# A nanobody against a PqqD family protein

An aspartate on one helix of this bacterial PqqD family protein meets the starting nanobody through both a salt bridge and a hydrogen bond to the binder's backbone. Beside it lie a hydrophobic patch between helices and a short strand, both covered by the binder's CDR3 loop.

Target sequence: MSSPSTPAGRPSAPGKRYVARSKQVAARRLGDEVMIMVGSEATVYTLNEVAAAIWEEADGVTPLDEIVQQRICREFDVAPAAALEDALALVEELAGHGVLIVSDTPIAQNNPPAAPEKEPG

Starting nanobody: DVQLVESGGGSVQAGGSLRLSCAASGKTSYLFAMGWFRQAPGKEREGVAAGRVSGSSTYYADSVKGRFTVSLDNAENTVYLQMNSLKPEDTALYYCAARRSIGLLILRPSEYDYWGQGTQVTVSS

Structure prediction before any mutation:
Amino acid sequence: MSSPSTPAGRPSAPGKRYVARSKQVAARRLGDEVMIMVGSEATVYTLNEVAAAIWEEADGVTPLDEIVQQRICREFDVAPAAALEDALALVEELAGHGVLIVSDTPIAQNNPPAAPEKEPG
Amino acid sequence: DVQLVESGGGSVQAGGSLRLSCAASGKTSYLFAMGWFRQAPGKEREGVAAGRVSGSSTYYADSVKGRFTVSLDNAENTVYLQMNSLKPEDTALYYCAARRSIGLLILRPSEYDYWGQGTQVTVSS
């Protein structure tokens, strides 16, 4: 279905998106960044401080808009709607690489992904 | 290692247009985003515009929205800044910048790993 009336200024239910860390990755925190290796790939992804915060808060039950508001808008004086749109694009990209799991409903947490090691260098 | 080479700066009268180009070379396959910053005399460097390399997402400072357009040519590893309706307050050194880390497309200098030498844009009234 096309978008016959553009939802101008209103983000599409982005607050209903939930994110969890994939079980198929190894992660290490290095300073302010997190390095992630997907188990079936040789590729290492480097998340900057902001993306690392989203990664660390990705528990499957905290809505993405809350993560963005608490960790990003507080620190970076950025309009919440713009930050959320960018965050949605980011988590979709990371999900496409097998780094995150994204859902419109809370994600069952019987076996959450391993938390990143938080040993500051 | 990535090197950035800017071009397209110059002098123009208010209301005019300029197009800046920035070609990236080296290990460009790791780049996440490219963008433009500027610094006027006596002011801090501020973000102007940025775009994701593997996507269509862009971000603009409020002061340039509607007048400037950032675009990326991924095949050429080149970012452009089309500057229309230029004003004297747009006078600044304009820097191309690139980053490797994955993150939000926020215009903060500390997020960018590679920088060009800058190209002067001067807008006279």

All structures and outcomes here are computed, so each verdict reflects a predicted interface and no measured affinity. Residues are numbered sequentially along each chain, without an antibody numbering scheme. Each candidate is built on the working design, the best one so far.

## The flanks of CDR3 and the edge of CDR2

Candidate 1 is Arg99Lys + Arg108Phe. In CDR3, Arg99 grazes target Asn48, and Arg108 rests against target Phe76. The pair is predicted to be deleterious and is dropped. The nanobody cannot be placed reliably, so no new contacts are available to explain the loss.

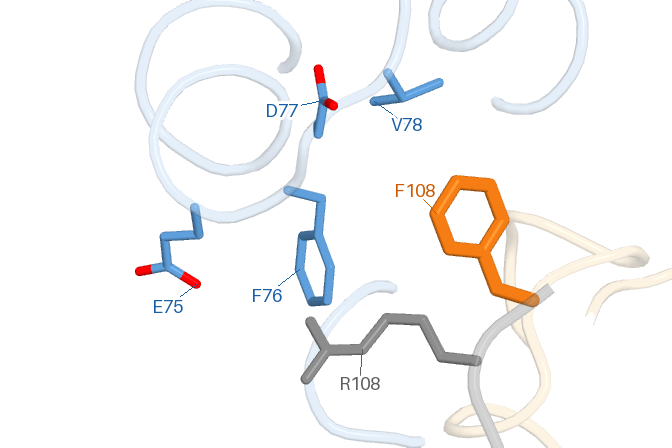
Arg108Phe near target Glu75, Phe76, Asp77 and Val78, with the old side chain gray, the new one orange and target residues blue. The close-ups each come from a single predicted structure, whose polar contacts are dashed; some don't hold up in repeat predictions, and the text doesn't count them.

Candidate 2 is Ser54Gly + Leu105Gly. Ser54 in CDR2 just reaches target Glu93, while the backbone of Leu105 in CDR3 hydrogen-bonds to the helix aspartate, target Asp86. The modelled interaction gets weaker, and the starting design stays. The binding geometry is uncertain, but the glycines may make both loops too flexible.

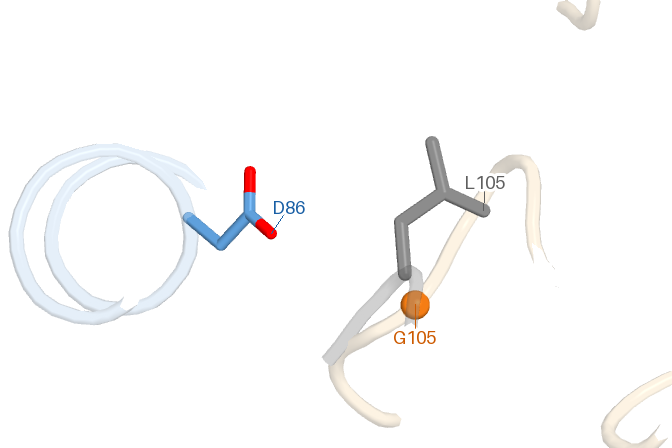
Leu105Gly beside target Asp86.

## The strand and the hydrophobic patch

Candidate 3 is Phe32Tyr + Ile102Leu. Phe32 in CDR1 brushes target Glu93. Ile102 in CDR3 sits against target Tyr45, Leu47 and Leu94, and its backbone hydrogen-bonds to the backbone of target Thr46 and Asn48. This candidate outperforms the start in silico and becomes the working design.

Leu102 keeps the backbone bonds and the packing with target Tyr45 and Leu47, while trading Leu94 for Glu93. Tyr32 lightly touches target Tyr45 as well as Glu93. Leucine branches farther from the backbone than isoleucine and may fit this surface more comfortably, though either replacement could account for the gain.

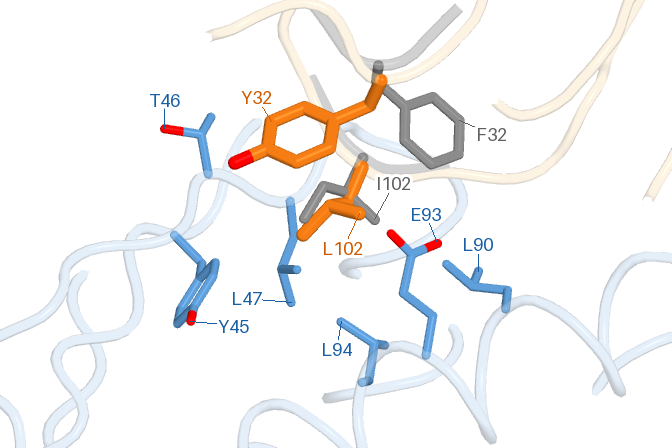
Ile102Leu and Phe32Tyr with target Tyr45, Leu47, Glu93 and Leu94.

Candidate 4 is Gly103Thr + Leu104Tyr, both in CDR3. Gly103 skims target Asn48, Ala51 and Leu90, and Leu104 nestles among target Val50, Ile72, Asp86, Ala87 and Leu90. The modelled interaction gets much weaker, and neither replacement is kept. No dependable complex emerges. Both residues grow, so crowding against the helices is a plausible cause.

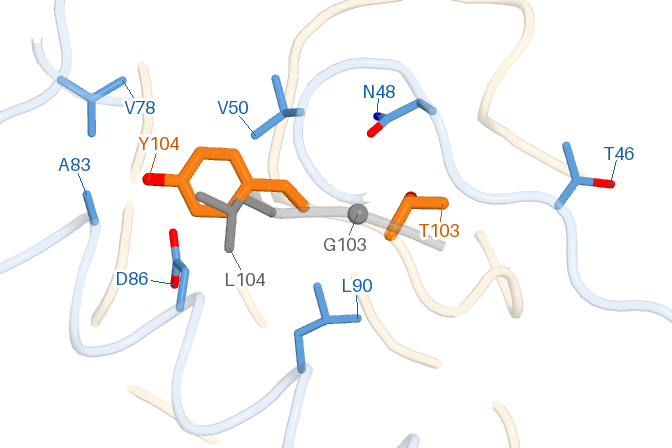
Leu104Tyr and Gly103Thr with target Asn48, Val50, Asp86 and Leu90.

## The acidic helix face and its neighbours

Candidate 5 is Arg52Lys + Gly103Thr. Arg52 in CDR2 forms salt bridges with target Asp86 and Glu93 and lies across Leu90, which binder Gly103 also skims. The combination is predicted to be strongly deleterious and is set aside. Its placement is unresolved. Lysine keeps the charge but may span the acids less well than arginine's broad guanidinium group, and Thr103 may again be too large.

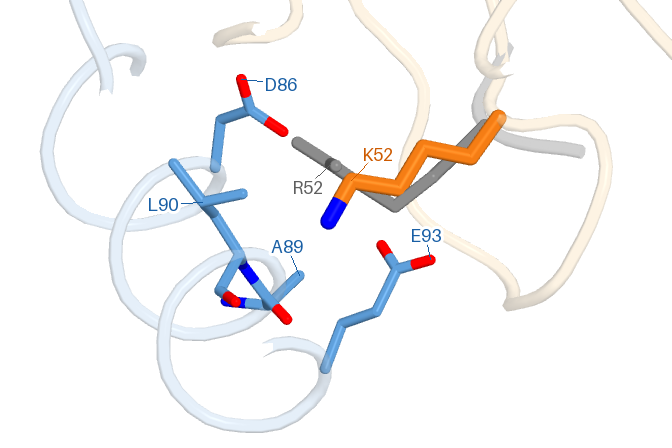
Arg52Lys, laid onto the earlier design's pose, with target Asp86, Leu90 and Glu93.

Candidate 6 is Ser54Asp + Leu105Ile. In the working design, Ser54 hydrogen-bonds to target Glu93, and Leu105 both leans on target Asp86 and bonds to it through the backbone. The candidate underperforms by a wide margin in silico and is discarded. With no trustworthy structure, the reasons are tentative: Asp54 could repel target Glu93, and the β-branched Ile105 could disturb the backbone bond.

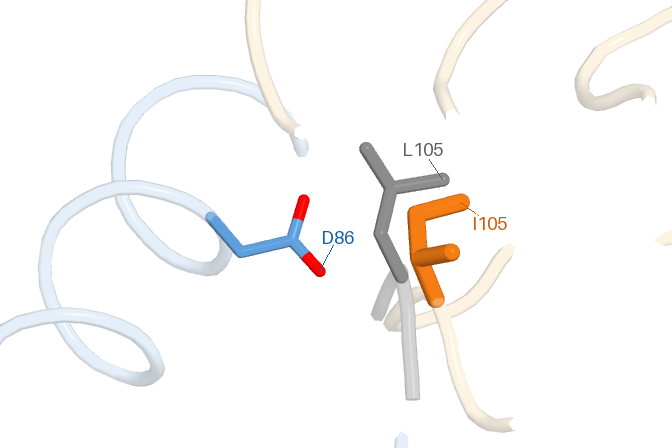
Leu105Ile beside target Asp86.

Candidate 7 is Arg52Tyr + Ser101Phe. Arg52 bridges target Asp86 and Glu93, while Ser101 in CDR3 lies against target Thr46 and Asn48. The modelled interaction weakens sharply, leaving the working design unchanged. No clear binding mode is found. Tyrosine cannot form the salt bridges, and phenylalanine may be too bulky for its polar surroundings.

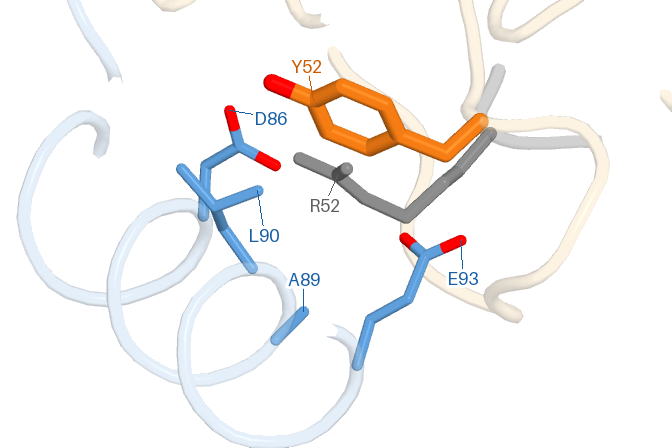
Arg52Tyr, laid onto the earlier design's pose, with target Asp86, Leu90 and Glu93.

Candidate 8 is Gly103Ile + Leu105Ile. Gly103 sits close to target Asn48, Ala51 and Leu90, and Leu105 holds target Asp86. The predicted effect is strongly deleterious, so both are dropped. The new contacts cannot be read with confidence, but β-branched residues on either side of binder Leu104 might distort the loop that presents it.

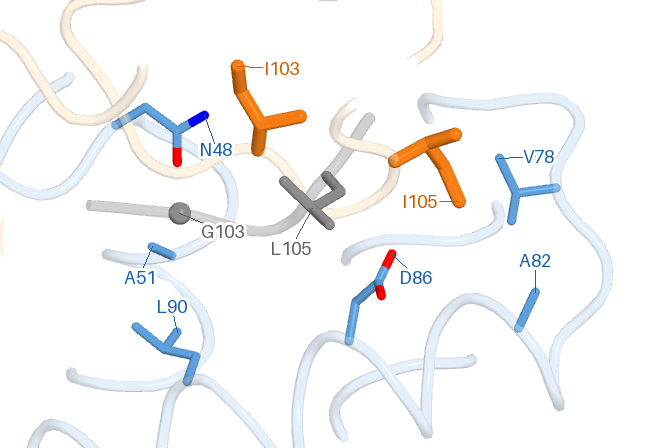
Leu105Ile and Gly103Ile with target Asn48, Ala51, Asp86 and Leu90.

Candidate 9 is Arg99Thr + Leu104Tyr. Arg99 has only a glancing contact with target Asn48, whereas Leu104 occupies the hydrophobic patch. This pair falls far below the working design in silico and is not retained. The complex is again poorly defined. Tyr104 now fares badly with Gly103 intact, which suggests that a large ring with a polar tip suits the patch poorly, although losing Arg99 may also matter.

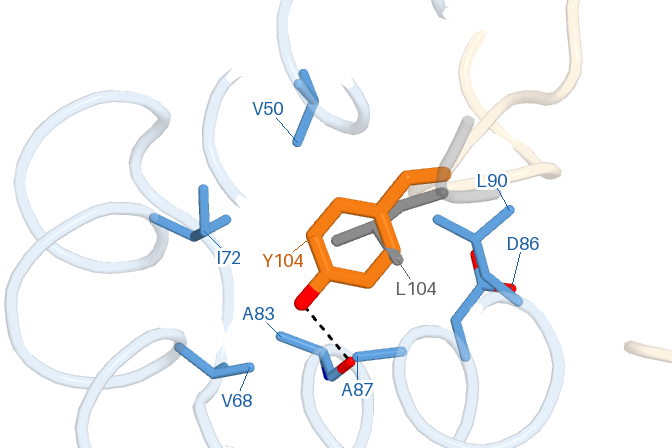
Leu104Tyr among target Val50, Ile72, Asp86, Ala87 and Leu90.

## CDR1 and the rim of the site

Candidate 10 is Leu31Ile + Ser101Thr. Leu31 in CDR1 has no persistent target contact, and Ser101 meets target Thr46 and Asn48. The replacements are predicted to be beneficial, and both enter the working design.

Ile31 also stays off the target, Thr101 keeps serine's partners, and binder Tyr59 loses its packing with target Val78 and Ala82. These contacts do not explain the gain. Threonine may steady the loop while keeping a hydroxyl, but its effect is not isolated.

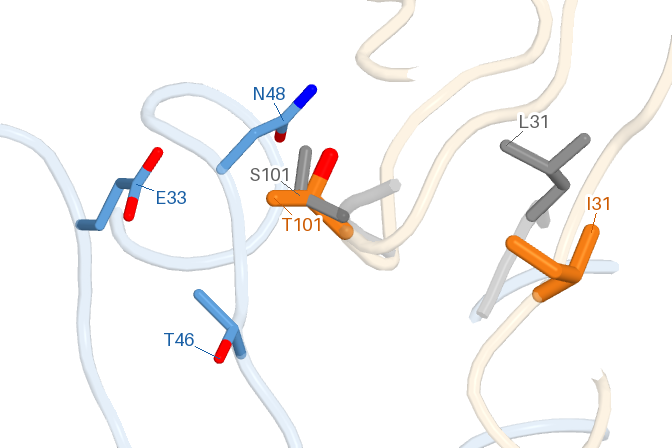
Ser101Thr and Leu31Ile with target Glu33, Thr46 and Asn48.

Candidate 11 is Tyr30Ser + Ile106Asp. Neither Tyr30 in CDR1 nor Ile106 in CDR3 consistently touches the target in the working design. The modelled interaction gets much stronger, and both replacements are carried forward.

The new residues make no lasting target contact either, but binder Arg108 gains a salt bridge with target Glu49. The benefit may therefore be indirect, through a change in how the loops sit, and cannot be assigned to one replacement.

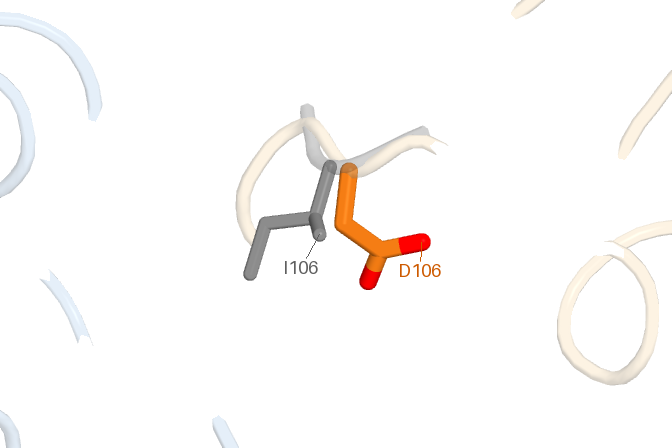
Ile106Asp, with no target residue close enough to be drawn.

## CDR3 from the strand to the helices

Candidate 12 is Tyr32Phe + Leu102Thr. Tyr32 now rests on target Tyr45, and Leu102 contacts target Tyr45, Leu47, Leu90, Glu93 and Leu94. The candidate underperforms heavily in silico and is set aside.

Thr102 retains the backbone bonds but packs only with target Leu47 and Leu94. Phe32 lies against target Glu93 instead of Tyr45, and binder Ser54 loses its contact with that glutamate. The smaller, more polar threonine probably covers the surface less well, and the missing tyrosine hydroxyl may contribute.

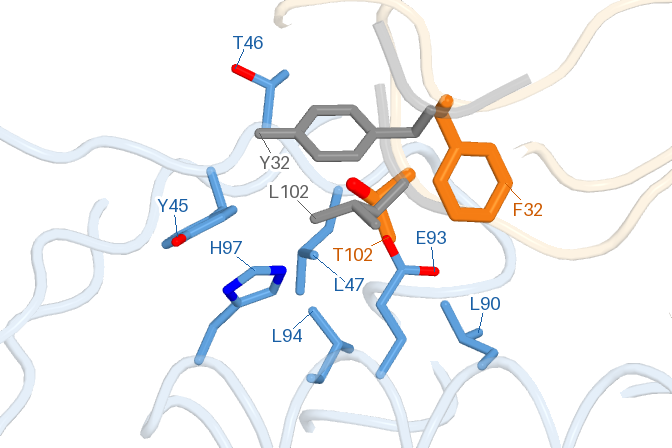
Leu102Thr and Tyr32Phe with target Tyr45, Leu47, Leu90, Glu93 and Leu94.

Candidate 13 is Thr101Ile + Gly103Ala. Thr101 lies along target Thr46 and Asn48, and Gly103 grazes target Asn48, Ala51 and Leu90. The pair is predicted to be strongly deleterious, and the working design stands. No reliable arrangement is obtained. Even a methyl group may be too much at binder position 103, or position 101 may need its hydroxyl.

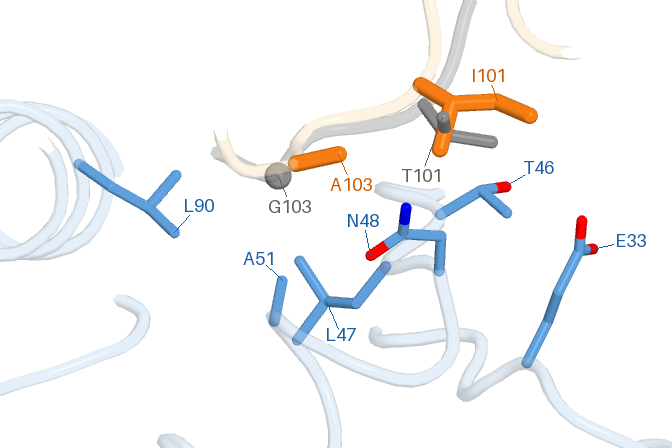
Thr101Ile and Gly103Ala with target Thr46, Asn48, Ala51 and Leu90.

Candidate 14 is Tyr32Leu + Leu102Ile. Both old residues touch target Tyr45, and Leu102 also spans target Leu47, Leu90, Glu93 and Leu94. The modelled interaction becomes far weaker, so neither replacement stays.

Ile102 keeps the backbone bonds but loses target Leu90 and Glu93, while Leu32 only brushes target Glu93 and His97. Binder Ser54 parts from target Glu93, and binder Arg100 loses its salt bridge with target Glu33. A poorer local fit seems to spread to neighbouring contacts.

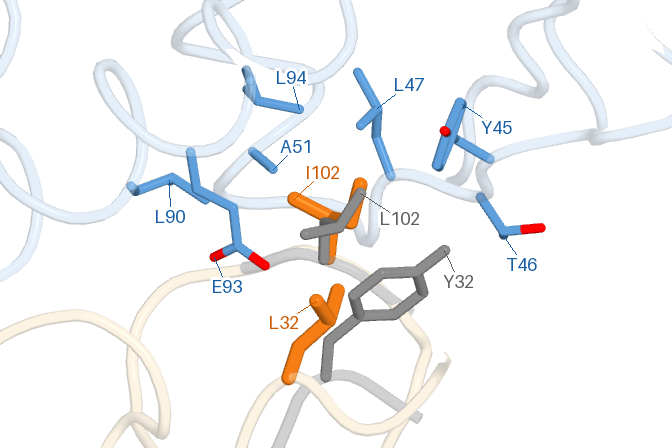
Leu102Ile and Tyr32Leu with target Tyr45, Leu47, Leu90, Glu93 and Leu94.

Candidate 15 is Thr101Leu + Leu104Trp. Thr101 contacts target Thr46 and Asn48, and Leu104 sits among target Val50, Asp86, Ala87 and Leu90. The candidate greatly underperforms in silico and is discarded. Its position on the target is uncertain. Tryptophan may overfill the patch, and Leu101 puts a larger, nonpolar group beside polar residues.

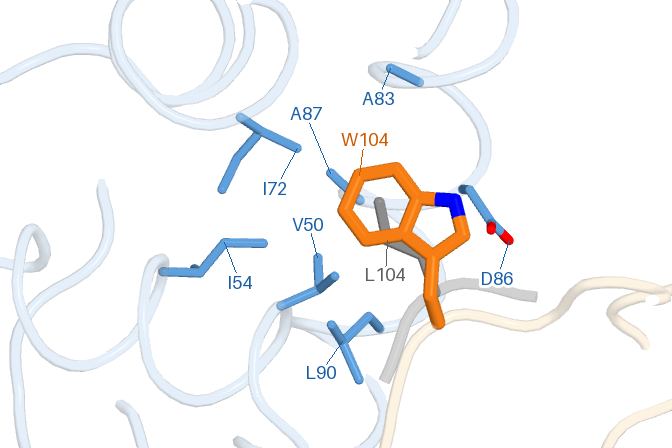
Leu104Trp among target Val50, Ile72, Asp86, Ala87 and Leu90.

## The whole interface

The best design is candidate 11, which far outperforms the start in silico and has a confidently predicted interface. It carries Tyr30Ser + Leu31Ile + Phe32Tyr + Ser101Thr + Ile102Leu + Ile106Asp.

Final nanobody: DVQLVESGGGSVQAGGSLRLSCAASGKTSSIYAMGWFRQAPGKEREGVAAGRVSGSSTYYADSVKGRFTVSLDNAENTVYLQMNSLKPEDTALYYCAARRTLGLLDLRPSEYDYWGQGTQVTVSS

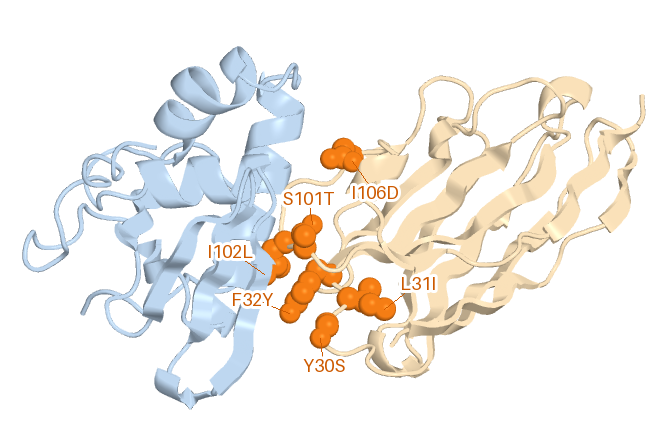
The final complex, with the target pale blue, the binder pale orange and side chains that differ from the start as orange spheres.

Because replacements come in pairs, preferences at single positions remain inferences. The predictions favor a CDR3 with a small hydroxyl residue at 101, leucine at 102, glycine at 103 and leucine at 104. This stretch pairs its backbone with target Thr46 and Asn48 and covers the hydrophobic surface around target Leu47, Val50 and Leu90, while the backbone of binder Leu105 holds target Asp86.

Around that core, they favor binder Tyr32 against target Tyr45 and arginines facing the target's acids: Arg52 at Asp86 and Glu93, Arg100 at Glu33, and Arg108 at Glu49. Small polar residues at the noncontacting binder positions 30 and 106 are favored together.

On the same evidence, the changes to avoid in the binder are large hydrophobic residues at 101, β-branching at 102, added bulk at 103, aromatic rings at 104, glycine or isoleucine at 105, loss of Arg52, and an acid at 54 beside target Glu93.